# Shaping an antibody against a polymer-forming cytoskeletal protein

The target is a polymer-forming cytoskeletal protein from Alphaproteobacteria: MATSETGKKLVVGKDICLSGEITACDTLVVEGQVEASLQGSRVFEVAECGDFKGNVEIEIAEIRGRFEGELVANSRLIIRRSGIATGNIRYRELEIEQGGRISGSVEVLPETGEGSPKESTEGT

The starting antibody Fv, numbered sequentially along each chain: VH: EVQLLESGGGLEQPGGSLRLSCVVSGFTISDAGVNWVRQAPGKGLEWVAIIWGLSGVTYHADSVKGRFTISRDDSKNTLFLQMNNLRAEDTAVYYCTTQFYGRGGKKPDFWGQGTLVTVSS VL: DIVMTQSPLSLPVSPGEPASISCRSTQSLLAIGLNFVDWYLQKPGQSPQLLIYLGSNRASGVPDRFSGSGSGTYFTLKISRVEAEDFGVYYCVQTLHNPQTFGQGTKLEIK

Predicted structure:
């Protein structure tokens, strides 16, 4: 078995319970139950049967299952129709499908500059 | 207005040290990932290091691990790259740049003008 | 390390002709329905400028003659009609894995 230094992906499968601190992970997929801290990941995915509790700072998150805790999605938070995110939630952009839920302390991160599609003026 | 201004480059001998700075205005650096990317003369681009916003987690390319350290001073909104044990292959223009995507999936392209590091005996 | 391989490395074209540049990764860059590939243009003496992000999205101010496509491990940048300001070196970069990695570059040059 060779150690990989690139493309580091962790999948916590259904019925698996994991707790602790997860570091150096590019992508985390939660199909089981996880209570952990995750920081510096590109993609965080909670599958429909997944349940995550803890603190997360990532670039893009997709929630189809349950999340509880503190979440910072530095670019985008995606909540699908079955997704539930509860706690202290911060994101730059939110995509939420009908049926998805978000509650608690919800905050939009500051924009990082010009080019936002929200504030365009004609002729520019 | 977003502006990234690199400084601290110069001429150094192998085994020497330099500290690069990138002063950022127009956003708070802890709200975004900020990278160091370098380009050797006549060569392509190479990612060097990143420090993540809230958590401060860092990543360094294998070519610089143990020699270079990315850091920041949030009170001065300034990113740093401490370069120790310099080698000739570290000769490059060093850019700082932003990482995270903005609203609507757009990624505003913010790059500094670069600072030249030359390592020669 | 995720290797990004560009083809061709040099692409002579005349103004008004189309151009197509490909980029292949050693691992899939598709996650949660998104492709984590950006495209940059570096003109002589300038810092790189972003053209396309997340596979197919044009950056602010980029003309619609630029388009990005592909999925998984194979991606393409197309220029429908090359203009004088389009000449330079094009880079793809994967942004899904740490560290990010660039392709080796494609020089678009006057035929």
């Amino acid at each position: 078995m060779a150690t990989s230094e690139t493309g580091k992906k962790l999948v916590v499968g259904k019925d698996i319970c994991l707790s602790g601190e997860i570091t150096a992970c590019d992508t985390l997929v939660v199909e089981g139950q996880v209570e952990a801290s995750l920081q510096g990941s590109r993609v965080f995915e909670v599958a429909e049967c997944g349940d995550f509790k803890g603190n997360v700072e990532i670039e893009i998150a997709e929630i189809r299952g349950r999340f509880e805790g503190e979440l910072v999605a530095n670019s985008r938070l995606i909540i699908r129709r079955s997704g539930i995110a509860t706690g202290n939630i911060r994101y730059r952009e939110l995509e939420i499908e009908q049926g998805g839920r978000i509650s608690g302390s919800v905050e939009v991160l500051p924009e990082t500059g010009e080019g936002s599609p929200k504030e365009s003026t004609e002729g520019t | 207005e977003v502006q990234l201004l690199e400084s601290g480059g110069g001429l150094e001998q192998p085994g020497g040290s330099l500290r690069l700075s990138c002063v950022v205005s127009g956003f708070t650096i802890s709200d975004a990932g900020v990278n160091w990317v370098r380009q050797a003369p006549g060569k392509g681009l190479e990612w060097v290091a990143i420090i993540w916003g809230l958590s401060g987690v860092t990543y360094h390319a294998d070519s610089v691990k143990g020699r270079f350290t990315i850091s920041r001073d949030d009170s001065k909104n300034t990113l740093f790259l401490q370069m120790n044990n310099l080698r000739a292959e570290d000769t490059a223009v060093y850019y700082c740049t932003t990482q995270f995507y903005g609203r609507g999936g757009k990624k505003p392209d913010f790059w500094g003008q670069g600072t030249l590091v030359t390592v020669s005996s | 390390d995720i290797v990004m391989t560009q083809s061709p490395l040099s692409l002579p074209v005349s103004p008004g002709e189309p151009a197509s540049i490909s980029c292949r990764s050693t691992q899939s860059l598709l996650a949660i329905g998104l492709n984590f590939v950006d495209w940059y243009l570096q003109k002589p003496g300038q810092s790189p400028q972003l053209l396309i992000y997340l596979g197919s999205n044009r950056a602010s101010g980029v003309p619609d003659r630029f388009s990005g496509s592909g999925s998984g491990t194979y991606f393409t940048l197309k220029i429908s009609r090359v203009e004088a300001e389009d000449f330079g070196v094009y880079y793809c970069v994967q942004t899904l894995h740490n560290p990010q990695t660039f392709g080796q570059g494609t020089k678009l040059e006057i035929k």

Every structure and binding effect described here comes from a computer prediction, not a measurement.

## Heavy-chain A32→H and L54→I, light-chain H97→Q and Q100→L

Heavy-chain A32 rests on target T112, while L54 touches target V72 and hydrogen-bonds through its backbone to E57. Light-chain H97 and Q100 meet target G7 and R42. In which direction do these four swaps push predicted binding?

Upward, and this mutant becomes the incumbent, the design on which further swaps are made. Heavy-chain H32 adds contact with target R92, and I54 adds packing against target E57. Light-chain Q97 turns to target D26, while L100 stays against target R42. Fuller packing may explain the gain, but no single swap can claim it.

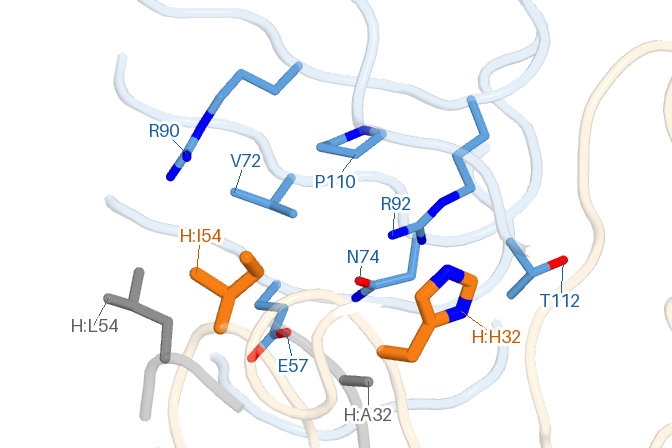
Heavy-chain L54→I and A32→H near target E57, V72, R92 and T112, with old side chains gray, new ones orange and target residues blue. Here and below, any dashes link polar atoms that lie close in one sampled model; the text counts only contacts that most of the models share.

## Heavy-chain T28→P, F100→L and P108→A, light-chain F36→E

Heavy-chain F100 lies against target E59 and N74, while T28 and P108 only graze the target. Light-chain F36 covers target V43 and I60. What do these swaps do to recognition?

Predicted recognition suffers badly, and the mutant cannot be placed reliably on the target. A charge facing hydrophobic V43 and I60 is a plausible culprit, though any of the swaps could contribute.

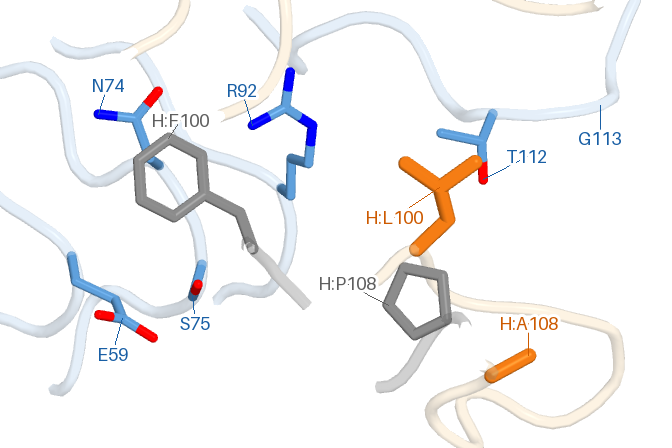
Heavy-chain F100→L and P108→A, laid onto the incumbent's pose near target E59, N74 and T112.

## Heavy-chain P108→K

Heavy-chain P108, in CDR-H3, just brushes target T112. Is binding worse or better with lysine here?

Worse, by prediction. The lysine forms a salt bridge with target E114, but heavy-chain V2, W52 and Y59 lose contacts with target T112, I58 and Q39, respectively. Proline's rigidity may support the loop in a way that a salt bridge cannot repay.

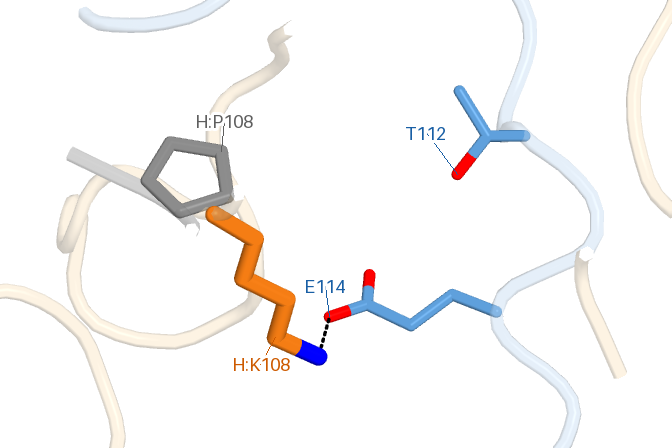
Heavy-chain P108→K beside target T112 and E114.

## Heavy-chain Y101→L, light-chain I32→N and L100→Y

Heavy-chain Y101 leans on target I60 and S75. Light-chain I32 nestles among target V43, E45, I60 and E62, and light-chain L100 touches target R42. Would the antibody bind better or worse after these swaps?

Far worse, the prediction says. Light-chain N32 and Y100 gain hydrogen bonds to target E62 and R42, but neither light-chain N32 nor heavy-chain L101 packs against target I60. Uncovering that hydrophobic side chain may cost more than the polar contacts return.

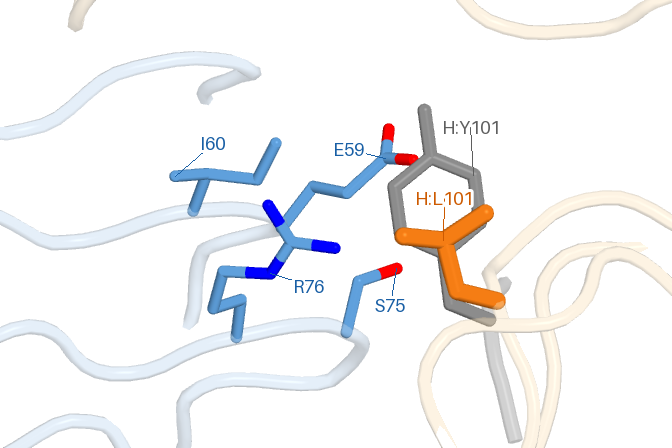
Heavy-chain Y101→L near target E59, I60, S75 and R76.

## Heavy-chain H32→F, Y101→L and R103→E

Heavy-chain H32 touches target R92 and T112, Y101 meets target I60 and S75, and R103 forms salt bridges with target E111 and E114. Which way does this trio push binding?

Nowhere; predicted binding stays about level, and the incumbent remains. Heavy-chain E103 finds a new partner in target R76, L101 lies against target E59 and I60, and F32 adds target E111. Gains and losses may cancel, so we cannot call each swap harmless.

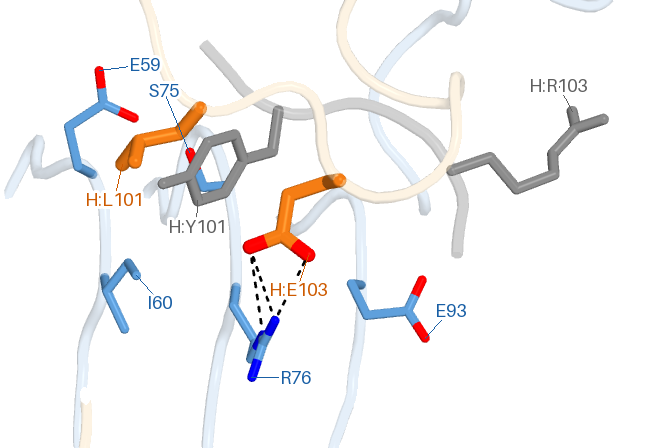
Heavy-chain R103→E and Y101→L near target E59, I60, S75 and R76, with the incumbent laid onto the mutant's pose.

## Heavy-chain T28→V, S55→D and Y59→W

Heavy-chain T28 grazes target P117, S55 hydrogen-bonds to target E57, and Y59 bonds to the backbone of target Q39 and G40. How do these swaps affect recognition?

It suffers greatly in the model, and the pose shifts. Heavy-chain D55 puts a negative charge beside target E57, W59 loses the tyrosine's hydrogen bonds, and V28 has no stable contact. Repulsion and lost bonds in CDR-H2 probably share the blame.

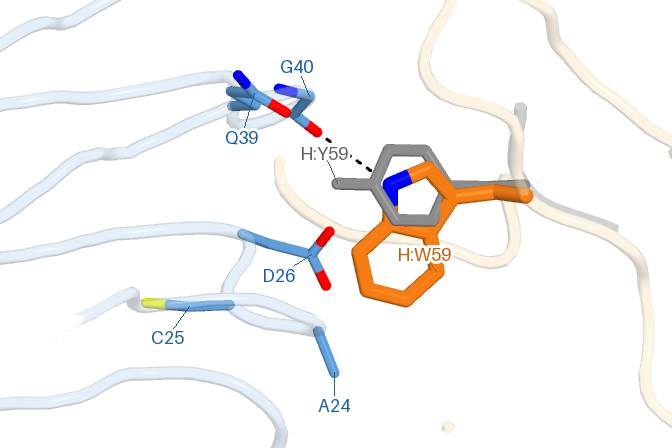
Heavy-chain Y59→W near target D26, Q39 and G40.

## Heavy-chain D31→L, G33→N and F100→Y

Heavy-chain D31 contacts target R92 and P110, G33 has no lasting partner, and F100 lies against target E59 and N74. Is binding worse or better with these swaps?

Better, as computed, and the mutant becomes the incumbent. Heavy-chain L31 keeps the old contacts, and N33 hydrogen-bonds to target E59. Heavy-chain Y100 now sits against target R92 and E111 and hydrogen-bonds to T112. The added polar groups plausibly help, although the three swaps are not tested separately.

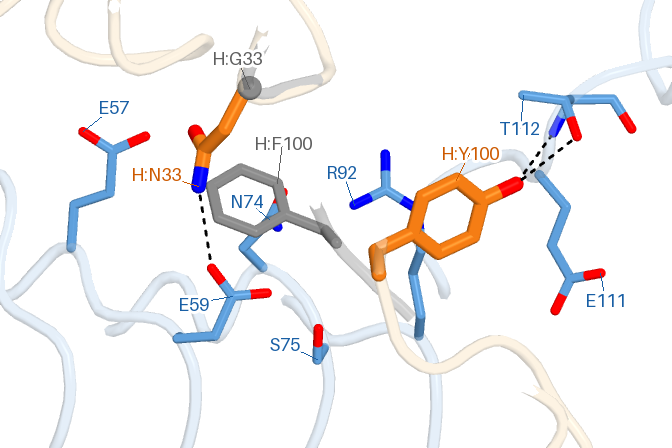
Heavy-chain F100→Y and G33→N near target E59, R92, E111 and T112.

## Heavy-chain Y101→L

Heavy-chain Y101 still touches target I60 and S75, with a backbone hydrogen bond to S75. Would the antibody bind better or worse after the leucine swap alone?

Worse, according to the model. Leucine holds no steady contact, and neighboring heavy-chain Y100 loses its packing against target E111 and its bond to the T112 backbone. The ring seems to help seat CDR-H3. In the earlier mutant that breaks even with leucine, the accompanying swaps may compensate.

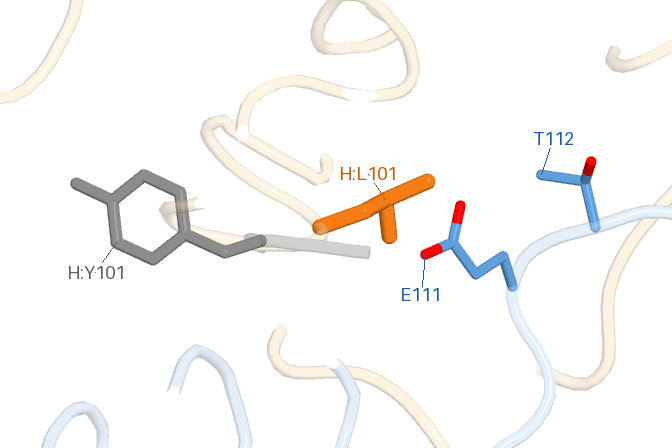
Heavy-chain Y101→L with target E111 and T112, the incumbent laid onto the mutant's pose.

## Heavy-chain P108→K in a different background

Heavy-chain P108 still skims target T112, but its loop now carries Y100. In which direction does lysine push predicted binding this time?

Downward again. The salt bridge now goes to target E111, while heavy-chain V2 and F27 lose target T112 and heavy-chain Y100 loses target R92. In both backgrounds, the new charge pair seems to be worth less than the packing it disturbs.

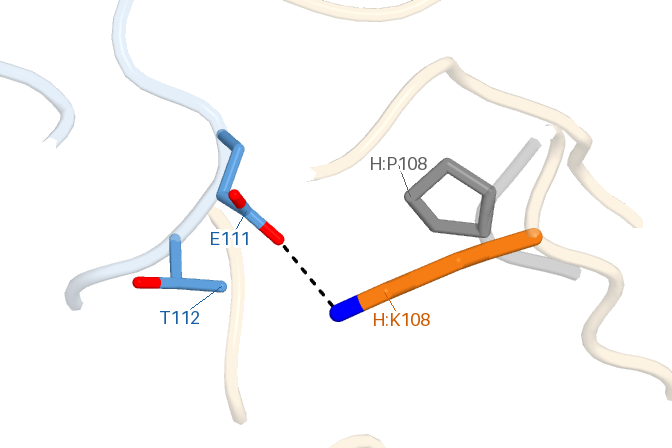
Heavy-chain P108→K beside target E111 and T112.

## Light-chain P99→E

Light-chain P99, in CDR-L3, makes no sustained contact with the target. Can you tell what glutamate here does to recognition?

Predicted recognition improves, giving us a new incumbent. The glutamate has no steady partner either, so its own contacts do not explain the gain. Elsewhere, light-chain Q97 gains a backbone bond to target R42 as light-chain N98 and L100 release it, and heavy-chain Y101 reaches target R76. Perhaps removing proline lets the loop resettle.

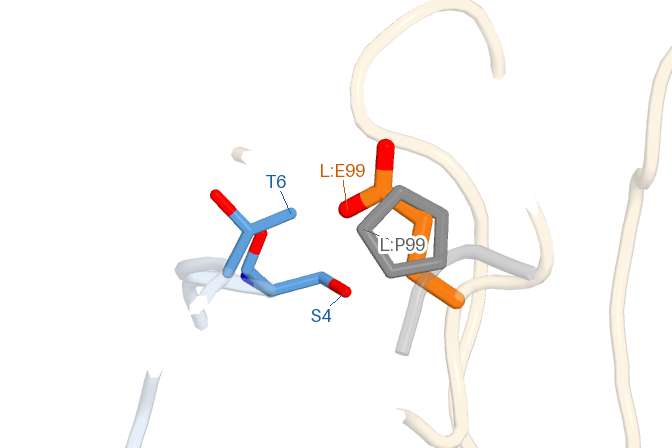
Light-chain P99→E with target S4 and T6.

## Heavy-chain F27→L, G102→K and P108→I, light-chain L34→V

Heavy-chain F27 rests on target T112. Heavy-chain G102 and P108 only brush the target around E111, as light-chain L34 does at target I60. Is binding worse or better with all four swaps?

Worse, by prediction. Heavy-chain L27 and I108 have no steady contact, the other two remain marginal, and heavy-chain H32 and Y100 stop packing against target R92. A looser fit around target R92 and T112 is the likely cost.

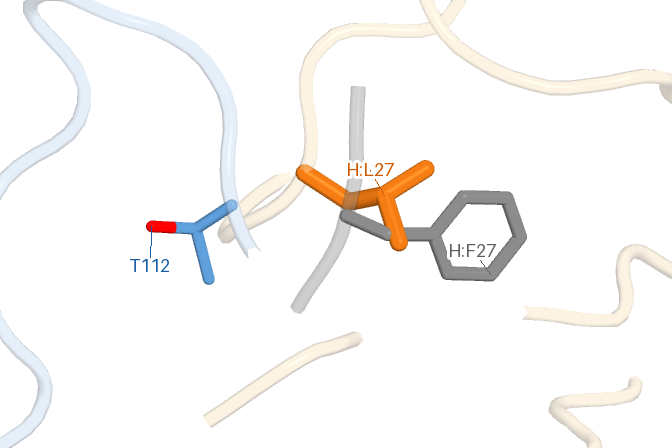
Heavy-chain F27→L beside target T112.

## Heavy-chain G53→R

Heavy-chain G53, in CDR-H2, lightly touches target E57. Would the antibody bind better or worse with arginine here?

Worse, apparently, in the model. The arginine ends up near another positive residue, target R92, and heavy-chain H32 loses its packing there. Repulsion and crowding probably outweigh any attraction to the nearby glutamate.

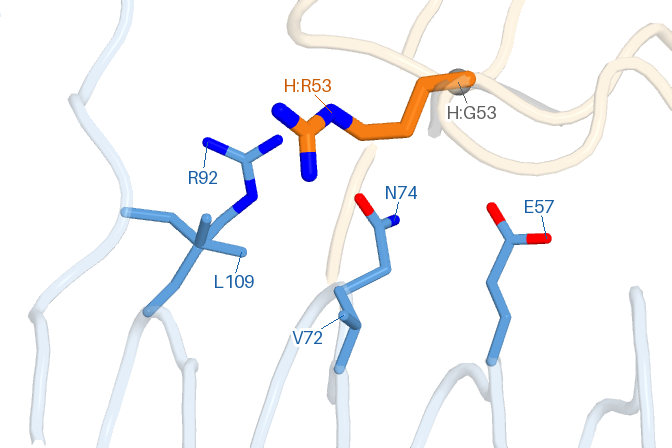
Heavy-chain G53→R near target E57, N74 and R92.

## Heavy-chain G104→N

Heavy-chain G104 just grazes target E93. Which way does asparagine push binding?

Nowhere; predicted binding essentially stays put, and we keep the incumbent. Asparagine also only grazes E93, suggesting that it fits here but finds little to hold.

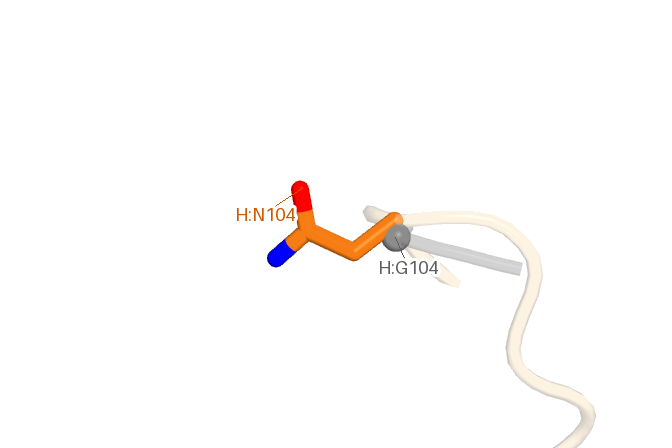
Heavy-chain G104→N in close-up.

## Heavy-chain N33→M and Y59→R, light-chain N98→Y

Heavy-chain N33 now only brushes target E59 and N74. Heavy-chain Y59 lies on target A24 and G40 and bonds to the Q39 and G40 backbone, while light-chain N98 hydrogen-bonds to target D26 and G40. What happens to recognition after these swaps?

It is predicted to suffer severely. Heavy-chain R59 keeps the hydrogen bonds but loses the ring's packing, and M33 presses against polar target E59 and N74. Light-chain Y98 gains bonds to target K8 and R42 but gives up the side-chain bonds to D26 and G40. A poorer fit around target G40 may be responsible, though the swaps cannot be disentangled.

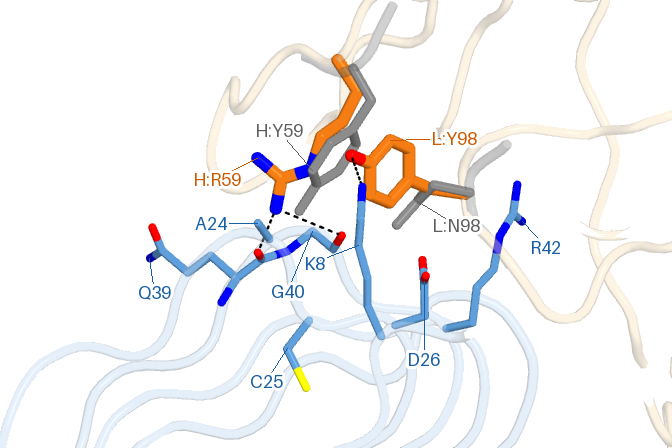
Light-chain N98→Y and heavy-chain Y59→R near target K8, D26, Q39 and G40.

## Heavy-chain F110→I

Heavy-chain F110 sits against target T112. Is binding worse or better with isoleucine?

Neither; it is about unchanged in the prediction, and the incumbent stays. Isoleucine makes the same contact, although heavy-chain Y100 loses a hydrogen bond to target T112. A nonpolar side chain without a ring appears sufficient here.

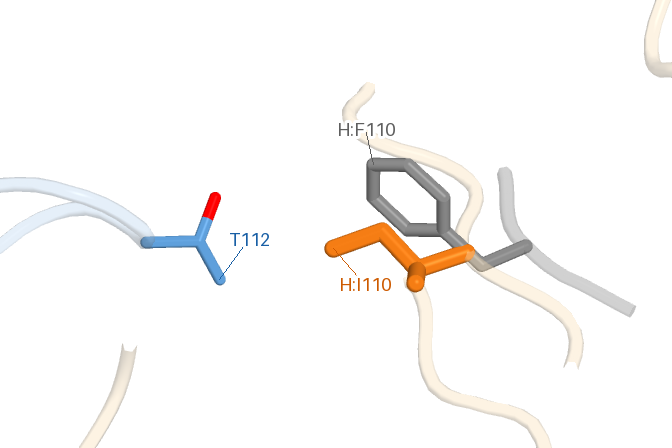
Heavy-chain F110→I beside target T112.

## What does this target want from a binder?

The best design carries heavy-chain D31→L, A32→H, G33→N, L54→I and F100→Y, with light-chain H97→Q, P99→E and Q100→L. It is predicted to bind far better than the start, with a confidently modelled interface.

Its sequence: VH: EVQLLESGGGLEQPGGSLRLSCVVSGFTISLHNVNWVRQAPGKGLEWVAIIWGISGVTYHADSVKGRFTISRDDSKNTLFLQMNNLRAEDTAVYYCTTQYYGRGGKKPDFWGQGTLVTVSS VL: DIVMTQSPLSLPVSPGEPASISCRSTQSLLAIGLNFVDWYLQKPGQSPQLLIYLGSNRASGVPDRFSGSGSGTYFTLKISRVEAEDFGVYYCVQTLQNELTFGQGTKLEIK

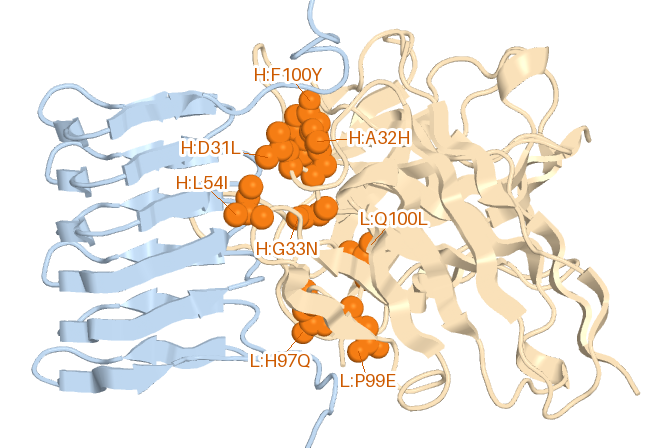
The whole final complex, with the target pale blue, the antibody pale orange and side chains that differ from the start as orange spheres.

The predictions favor hydrophobic cover over target V43 and I60, supplied by light-chain I32 and F36 and the ring of heavy-chain Y101. Around target G40, they favor aromatic heavy-chain W52 and Y59, flanked by small, neutral hydrogen bonders: heavy-chain S55 for target E57 and light-chain N98 for target D26. At target R92 and the E111–E114 loop, the favored design combines packing and polar bonds through heavy-chain F27, H32, Y100 and R103. Most of these preferences are inferred from contacts and grouped swaps.

Single swaps favor glutamate over proline at light-chain 99, proline over lysine at heavy-chain 108, tyrosine over leucine at heavy-chain 101 and glycine over arginine at heavy-chain 53. Heavy-chain 104 and 110 each tolerate the swap tried. Above all, the predictions discourage placing like charges beside target E57 or R92, and giving up established packing for a new salt bridge or hydrogen bond.